# Antibody Fv mutations at the interface with a RelE/ParE family toxin

The target is a type II toxin-antitoxin system RelE/ParE family toxin from Chloroflexota.

Target sequence: MDDWEIESSPEVDAFIVDNAGLSDELIDAIETLKLTEGLPDIGAMEVEPNLFYWLTAGHIVIYRRVAEKKRVRLISIKPDD

Starting Fv, with each chain numbered sequentially: VH: QVQLVQSGAEVKKPGASVKVSCKASGYTSSRFLISWVRQAPGQGIEWMGWITLDGDSTNYAQKVQGRVTMTTDRSTSTAYMDLRSLRSDDTAVYYCARGLKGFSKDAPPRGWFDVWGQGTTVTVSS VL: DVVMTQSPLSLPVTLGQPASISCRSSQSLVDSNGSTRLNWFQQRPGQSPRRLIYKVSNRASGVPDRFSGSGSGTDFTLKISRVEAEDVGFYYCMQDLGKTYTFGGGTKVEIK

Predicted structure:
């Protein structure tokens, strides 16, 4: 079974887990990218080829979609101020 | 709001096994860790290990390595701790508590322990 | 494993007065992202532990502001500015720096 997976980095993982304002909603939203194949129905904008800015759970999630490997690569996450 | 609800008290004889459950209700995620700790009567808190709620990753404390197995049932968001070859000094209140692990394979797990179960008393006596 | 040493083991206090609990770690608790992984928990008699402070000085939701945490490196302190009757119980520091977690031995706070 070829499943989509989330790829991340120590810095992004630390933001997700350790941010004092981090909600369970943000983590859940990020996991849905495995089900939507990196193409969520609402809030995502492809700003360059395979580079997305996604407004979700009060944050901007920046990621690359690597369709040939079935991967979503998280680049950064920041609050939507 | 996340709640952790544990199974009821157990009385066991030395040499037996005990399996304690911890059900997460409300909101759950595959990135949750469930840590298990225990507290013997009049003693401090001893960490026993953790498991991710999706069941893919575990880590056990050295003192219980070889006697403990942690598992999950993903369909019910329930974690289990199975402690074998029980001795009288395993008598304790066993708690589960929530942590988090990031998405990368290398991500260090974080205990957090922001949500705790109510505790399960396990008594081991002859 | 990282050893966590608390003092004092027993702390009798007078209502309304400050209390201070010390915790030392056998090694630095600073992770690769610069966060210090030192946490404090309260366990009231007959109850499950609850989180008071995370990452040295951040109060958990619902924790009164009379509780504060401080410290750096390997030396940490939990302070209660004005002890109330409900503060009776045990207090534990805990590190979650790596893949294994360790608790301090605990400090019993009681009203004298």
């Amino acid at each position: 079974m070829d499943d989509w997976e989330i790829e991340s980095s120590p810095e992004v993982d630390a933001f997700i887990v350790d941010n004092a304002g981090l909600s369970d909603e943000l983590i859940d939203a990020i996991e849905t990218l495995k089900l939507t194949e990196g193409l969520p129905d609402i809030g995502a904008m492809e700003v360059e080829p395979n580079l997305f800015y996604w407004l979700t759970a009060g944050h901007i999630v920046i990621y690359r979609r690597v369709a040939e490997k079935k991967r979503v690569r998280l680049i950064s996450i920041k609050p939507d101020d | 709001q996340v709640q952790l609800v544990q199974s009821g008290a157990e009385v066991k004889k030395p040499g037996a096994s005990v399996k304690v459950s911890c059900k997460a209700s409300g909101y759950t995620s595959s990135r949750f860790l469930i840590s298990w700790v225990r507290q013997a009567p009049g003693q401090g808190i001893e960490w026993m290990g953790w498991i991710t709620l999706d069941g893919d990753s575990t880590n056990y404390a050295q003192k219980v390595q070889g006697r403990v197995t942690m598992t999950t049932d993903r369909s019910t968001s329930t974690a289990y701790m199975d402690l074998r070859s029980l001795r009288s000094d395993d008598t304790a209140v066993y708690y589960c508590a929530r942590g988090l692990k990031g998405f990368s394979k290398d991500a260090p797990p974080r205990g957090w322990f922001d949500v705790w179960g109510q505790g399960t008393t396990v008594t081991v006596s002859s | 494993d990282v050893v966590m040493t608390q003092s004092p083991l027993s702390l009798p206090v007078t209502l309304g007065q400050p209390a201070s609990i010390s915790c030392r770690s056998s090694q630095s608790l600073v992770d690769s992202n610069g966060s210090t992984r030192l946490n404090w928990f309260q366990q009231r008699p007959g109850q499950s532990p609850r989180r008071l402070i995370y990452k040295v000085s951040n109060r958990a939701s619902g924790v009164p502001d009379r509780f504060s945490g401080s410290g750096s490196g390997t030396d940490f302190t939990l302070k209660i500015s004005r002890v109330e009757a409900e503060d009776v119980g045990f207090y534990y520091c805990m590190q979650d720096l790596g893949k294994t977690y360790t608790f301090g031995g605990g400090t019993k706070v009681e009203i004298k």

All structures and binding changes described here are computational predictions rather than measurements.

## The VH loops and nearby VL positions

Trial 1 compares VH Y27R plus VH F103H with the starting Fv, the initial working design, and the predicted advantage goes to the working design. The mutations replace aromatic side chains in CDR-H1 and CDR-H3 with more polar ones. Neither Fv can be placed reliably on the target, so contacts cannot explain the decline.

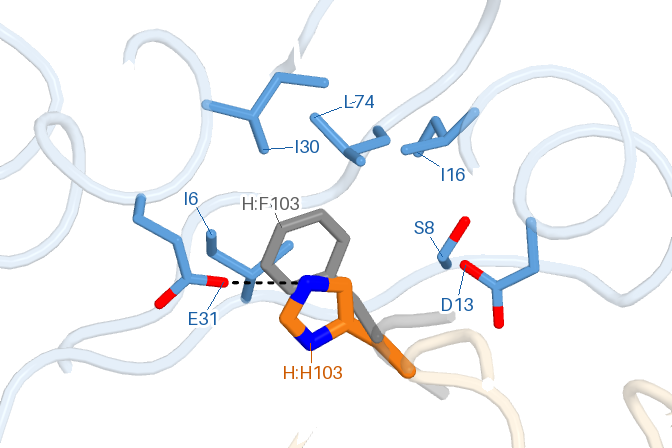
VH F103H near target I6, I16, I30 and L74, with the old side chain in gray, the new one in orange and target residues in blue. In every panel, a dashed line is a polar contact in that particular model; the text goes by what most predictions agree on, which may be fewer bonds.

In trial 2, VH R31N with VL Y54N improves predicted affinity, and both mutations enter the working design. The Fv now adopts a defined pose, in which VH N31 rests against target I27 and the framework residue VL N54 grazes target D18. Two smaller side chains may let the Fv approach more closely, but their contributions cannot be separated.

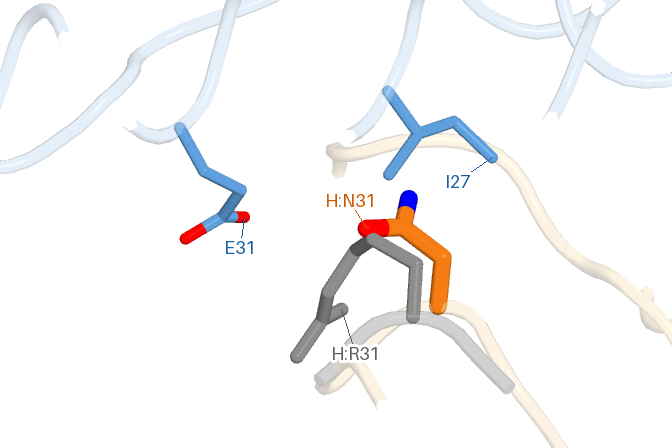
VH R31N with target I27 and E31.

In trial 3, the computed effect of VH F103V on binding is a large reduction. In the working design, VH F103 packs among target I6, I16, I27, I30, E31 and L74, and its backbone hydrogen-bonds to target D13. With valine, no reliable pose remains. Valine is also hydrophobic, so this largely nonpolar pocket probably needs the size and reach of the phenyl ring as well.

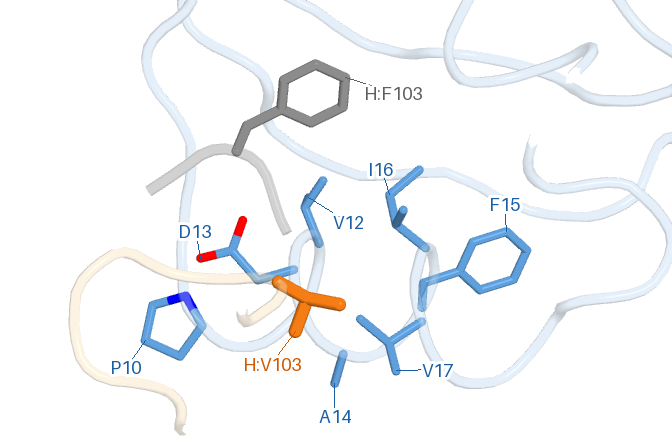
VH F103V, with the variant laid onto the earlier design's pose, near target D13, I16 and V17.

Trial 4 combines VH Y27E with VL S35L, and the variant is predicted to bind far worse than the working design. Beforehand, VH Y27 lies against target D28 and VL S35 hydrogen-bonds to target D18. Afterward, the placement of the Fv is uncertain. Glutamate would bring like charges together, and a leucine side chain cannot form the hydrogen bond, so either mutation could be responsible.

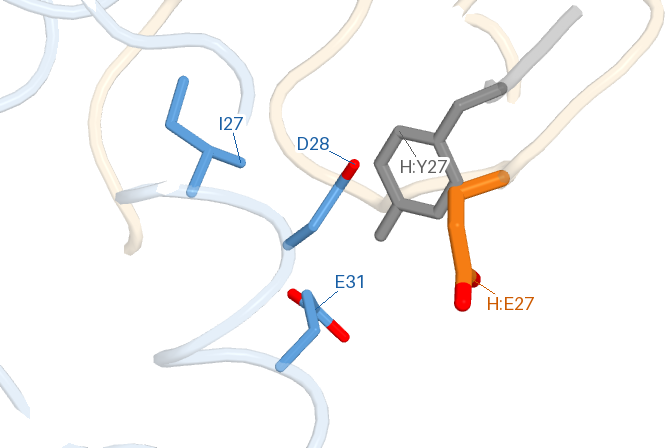
VH Y27E with target I27, D28 and E31.

## CDR-H3 and CDR-L1

For VH G102L, trial 5 gives much weaker computed binding. The glycine, immediately before VH F103, only brushes target D13 and V17, and the leucine variant has no well-defined pose. A lightly contacting position does not necessarily offer spare room: the loop may need glycine's small size or its unusual backbone freedom.

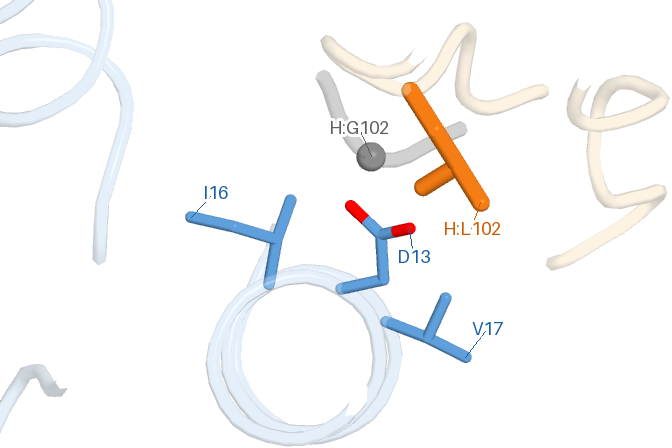
VH G102L with target D13, I16 and V17.

Trial 6 sets VL R37K against the working design, which holds a large predicted advantage. VL R37 forms a salt bridge with target D18, whereas the lysine variant cannot be positioned with confidence. Because the positive charge is conserved, the result suggests that arginine's longer reach or the hydrogen-bonding geometry of its guanidinium group matters here.

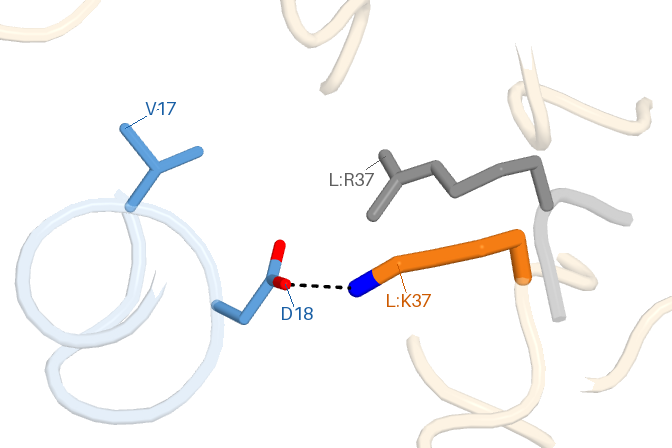
VL R37K with target V17 and D18.

In trial 7, VH G102S with VL R37T brings a steep decline in predicted affinity. No dependable pose emerges. Threonine cannot reproduce the salt bridge to target D18, and serine adds a side chain close to target D13 and V17. Since VL position 37 is sensitive on its own, this trial does not show whether serine alone is tolerated at VH position 102.

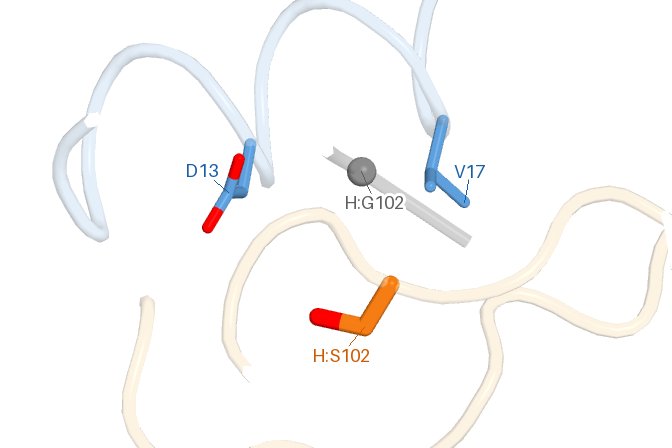
VH G102S, with the variant laid onto the earlier design's pose, beside target D13 and V17.

In trial 8, the modelled effect of VH R98V plus VL N33D is a reduction in binding. VH position 98 trades a salt bridge with target D24 for packing against target L22. VH V2 and VH F32 also meet target L22, and VH Y27 gains a hydrogen bond to target D28, but VH F103 loses its packing with target I27 and L74. VL N33 lightly touches target P10 and A14, while the aspartate reaches only the latter. The new contacts apparently do not repay the losses, although extra negative charge near an acidic surface may also contribute.

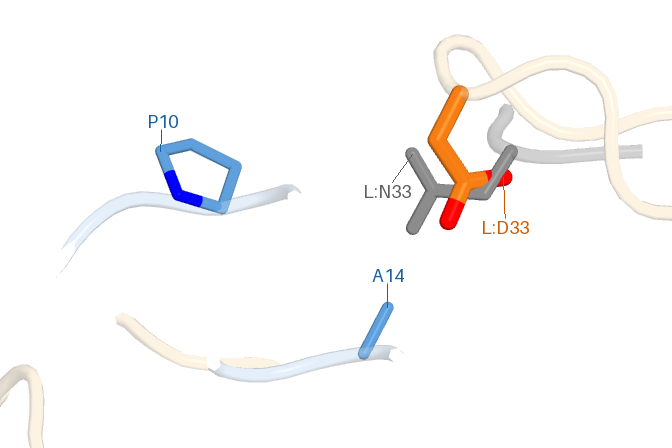
VL N33D with target P10 and A14.

Trial 9 introduces VH L100F and VH S104R, and according to the prediction the variant binds far worse. In the working design, still that of trial 2, VH L100 sits against target V17 and VH S104 hydrogen-bonds to target D13 through both backbone and side chain. The variant has no settled pose. Arginine could in principle pair with aspartate, but either enlarged side chain may crowd the loop.

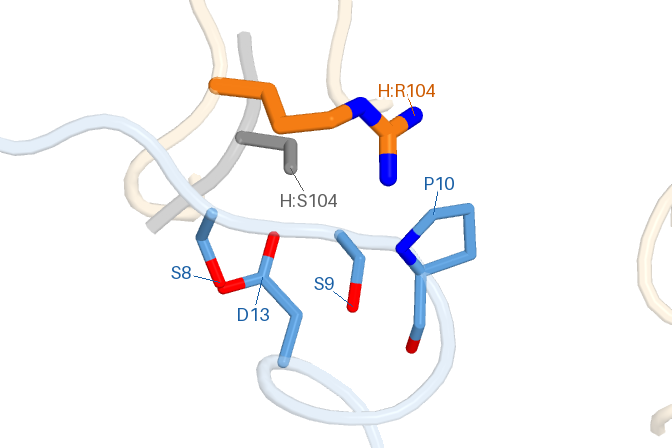
VH S104R with target S8, S9, P10 and D13.

## CDR-H1 and CDR-L1

For VH F32Y, trial 10 gives tighter computed binding, and the mutation is carried forward. Phenylalanine makes only glancing contact with target D24 and I27. Tyrosine hydrogen-bonds to target D24 and packs against target I27. The added hydroxyl probably explains the gain, since it gives the carboxylate a donor while keeping a ring beside the isoleucine.

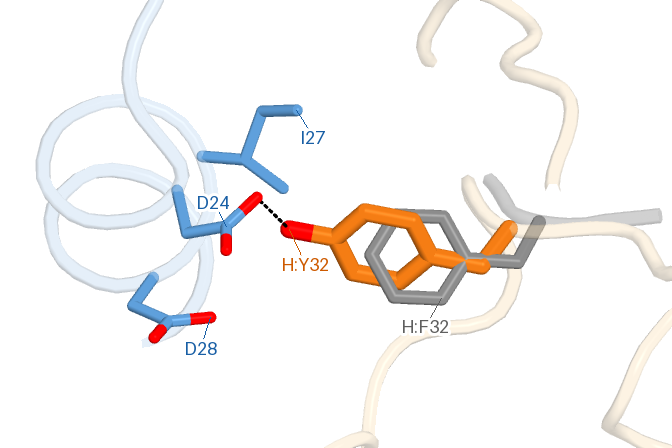
VH F32Y with target D24, I27 and D28.

Trial 11 compares VH Y32H plus VL S35N with the working design, and the predicted advantage goes to the variant, which replaces it. Histidine keeps the hydrogen bond to target D24 but gives up the packing with target I27, while VH Y27 gains contact with target D24. VL S35 by now only skims target D18, and the asparagine lightly contacts both target A14 and D18. These modest changes do not clearly explain the gain, and neither mutation can be credited alone.

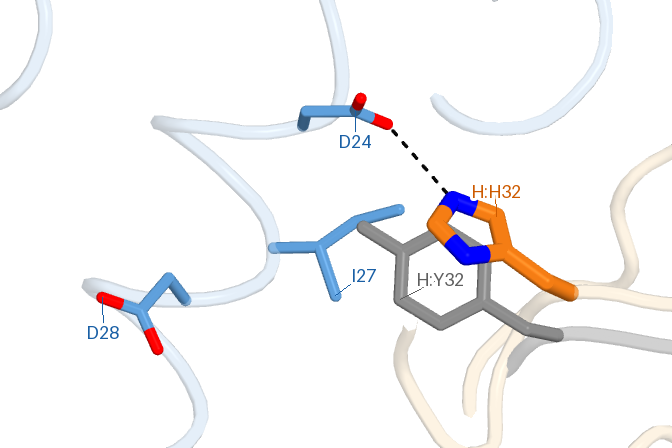
VH Y32H with target D24, I27 and D28.

## CDR-H3 and the surrounding loops

In trial 12, VH L100F alone causes a large decline in predicted affinity. Leucine fits against the helical target residues V17 and A20, whereas phenylalanine leaves the pose unresolved. The larger, rigid ring is probably a poor match for this patch, and it could suffice to account for trial 9.

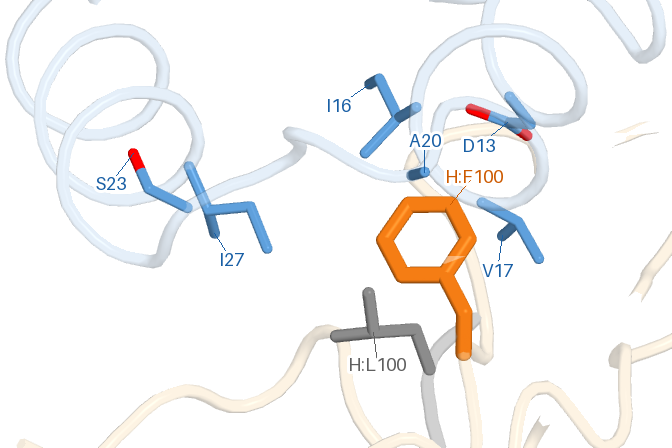
VH L100F with target I16, V17, A20 and I27.

In trial 13, the computed effect of VH S104G with VL K55F is a sharp reduction in binding. The hydrogen bonds from VH S104 to target D13 disappear, as do the packing and salt bridge between VL K55 and target D18. The Fv shifts, leaving VH G104 in faint contact with target E5, I6 and K34, and VL F55 against target D13.

In the shifted pose, the VH K105 backbone hydrogen-bonds to target E5, VH R110 forms a salt bridge with target D13, and VH W112 meets target V17. However, VH Y27 leaves target D28, VH L100 leaves target V17, and VH F103 loses its backbone bond to target D13. One or both of the original polar side chains likely help hold the Fv in register.

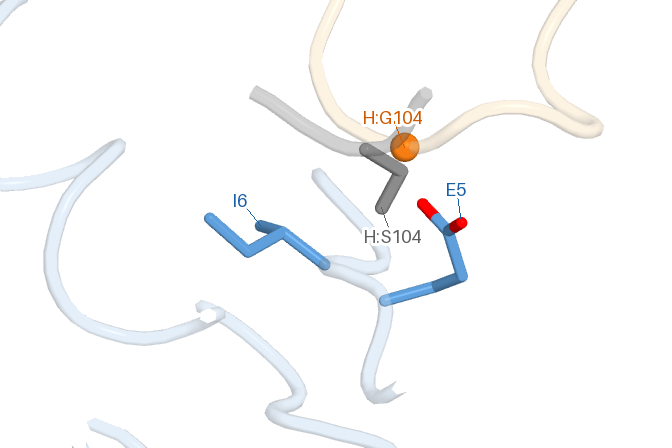
VH S104G, with the old binder laid onto the new pose, near target E5 and I6.

Trial 14 pairs VH H32Y with VL D31N, and the variant is expected to bind far worse than the working design. VH H32 hydrogen-bonds to target D24, VL D31 has no consistent target contact, and the variant lacks a reliable pose. The contacts do not explain this result, as tyrosine makes the same hydrogen bond in trial 10. VL D31 might support loop shape indirectly, but it is not tested alone.

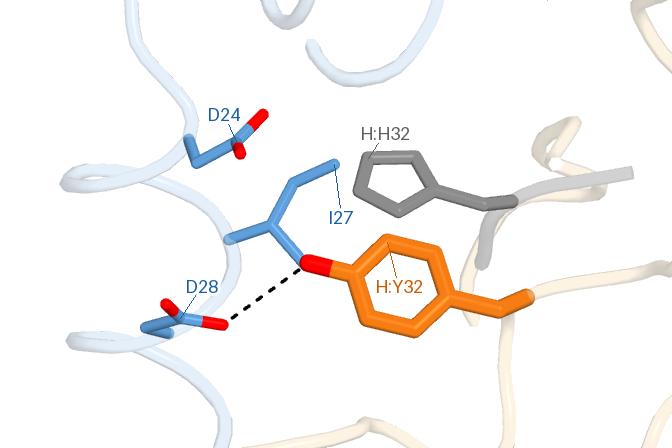
VH H32Y with target D24, I27 and D28.

For VH L100F with VL D31N, trial 15 gives much weaker computed binding, and the working design is retained. The leucine that contacts target V17 and A20 is again replaced, and the pose again becomes uncertain. Because VH L100F is strongly unfavorable by itself, the result says little about VL D31N.

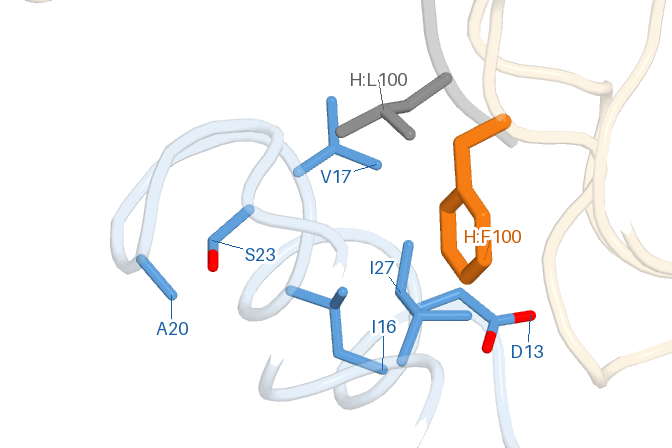
VH L100F beside target I16, V17, A20 and I27.

## The whole interface

The best design is that of trial 11, which differs from the start by VH R31N, VH F32H, VL S35N and VL Y54N. It is predicted to bind far better than the starting Fv, and its interface is modelled with moderate confidence.

Final Fv: VH: QVQLVQSGAEVKKPGASVKVSCKASGYTSSNHLISWVRQAPGQGIEWMGWITLDGDSTNYAQKVQGRVTMTTDRSTSTAYMDLRSLRSDDTAVYYCARGLKGFSKDAPPRGWFDVWGQGTTVTVSS VL: DVVMTQSPLSLPVTLGQPASISCRSSQSLVDSNGNTRLNWFQQRPGQSPRRLINKVSNRASGVPDRFSGSGSGTDFTLKISRVEAEDVGFYYCMQDLGKTYTFGGGTKVEIK

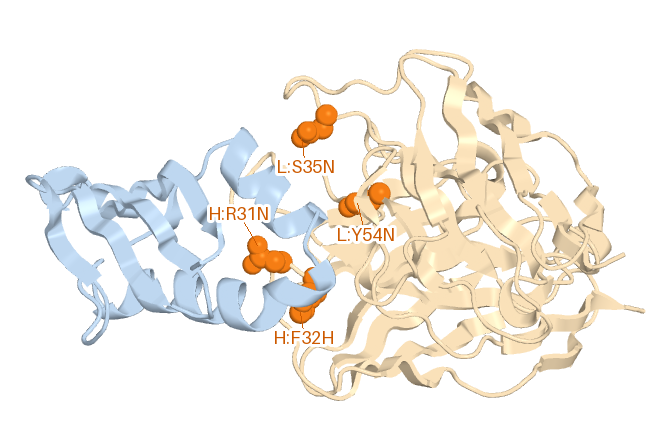
The final complex, with the target in pale blue, the binder in pale orange and side chains that differ from the start as orange spheres.

The predictions favor a binder that fits the nonpolar patches of this mostly helical site and supplies partners for its aspartates. The favored hydrophobic anchors are VH F103, in the pocket lined by target I6, I16, I27, I30 and L74, and VH L100, against target V17 and A20. Glycine is preferred between them at VH position 102.

Among the aspartates, target D13 takes hydrogen bonds from the small, polar VH S104 and the CDR-H3 backbone. Target D18 pairs with the basic VL R37 and VL K55, while VH W112 packs against it and VL N54 hydrogen-bonds to its backbone. Target D24 pairs with VH R98 and favors a hydrogen-bonding ring, histidine or tyrosine, at VH position 32. Further support comes from VH Y27 on target D24 and D28, VH N31 on target I27, and VL N33 on target P10.

Single mutations argue against a smaller side chain at VH F103, added bulk at VH L100 or G102, and even lysine at VL R37. Paired mutations suggest, less firmly, avoiding new acidic residues near this acidic surface and keeping established salt bridges and hydrogen bonds rather than trading them for extra packing.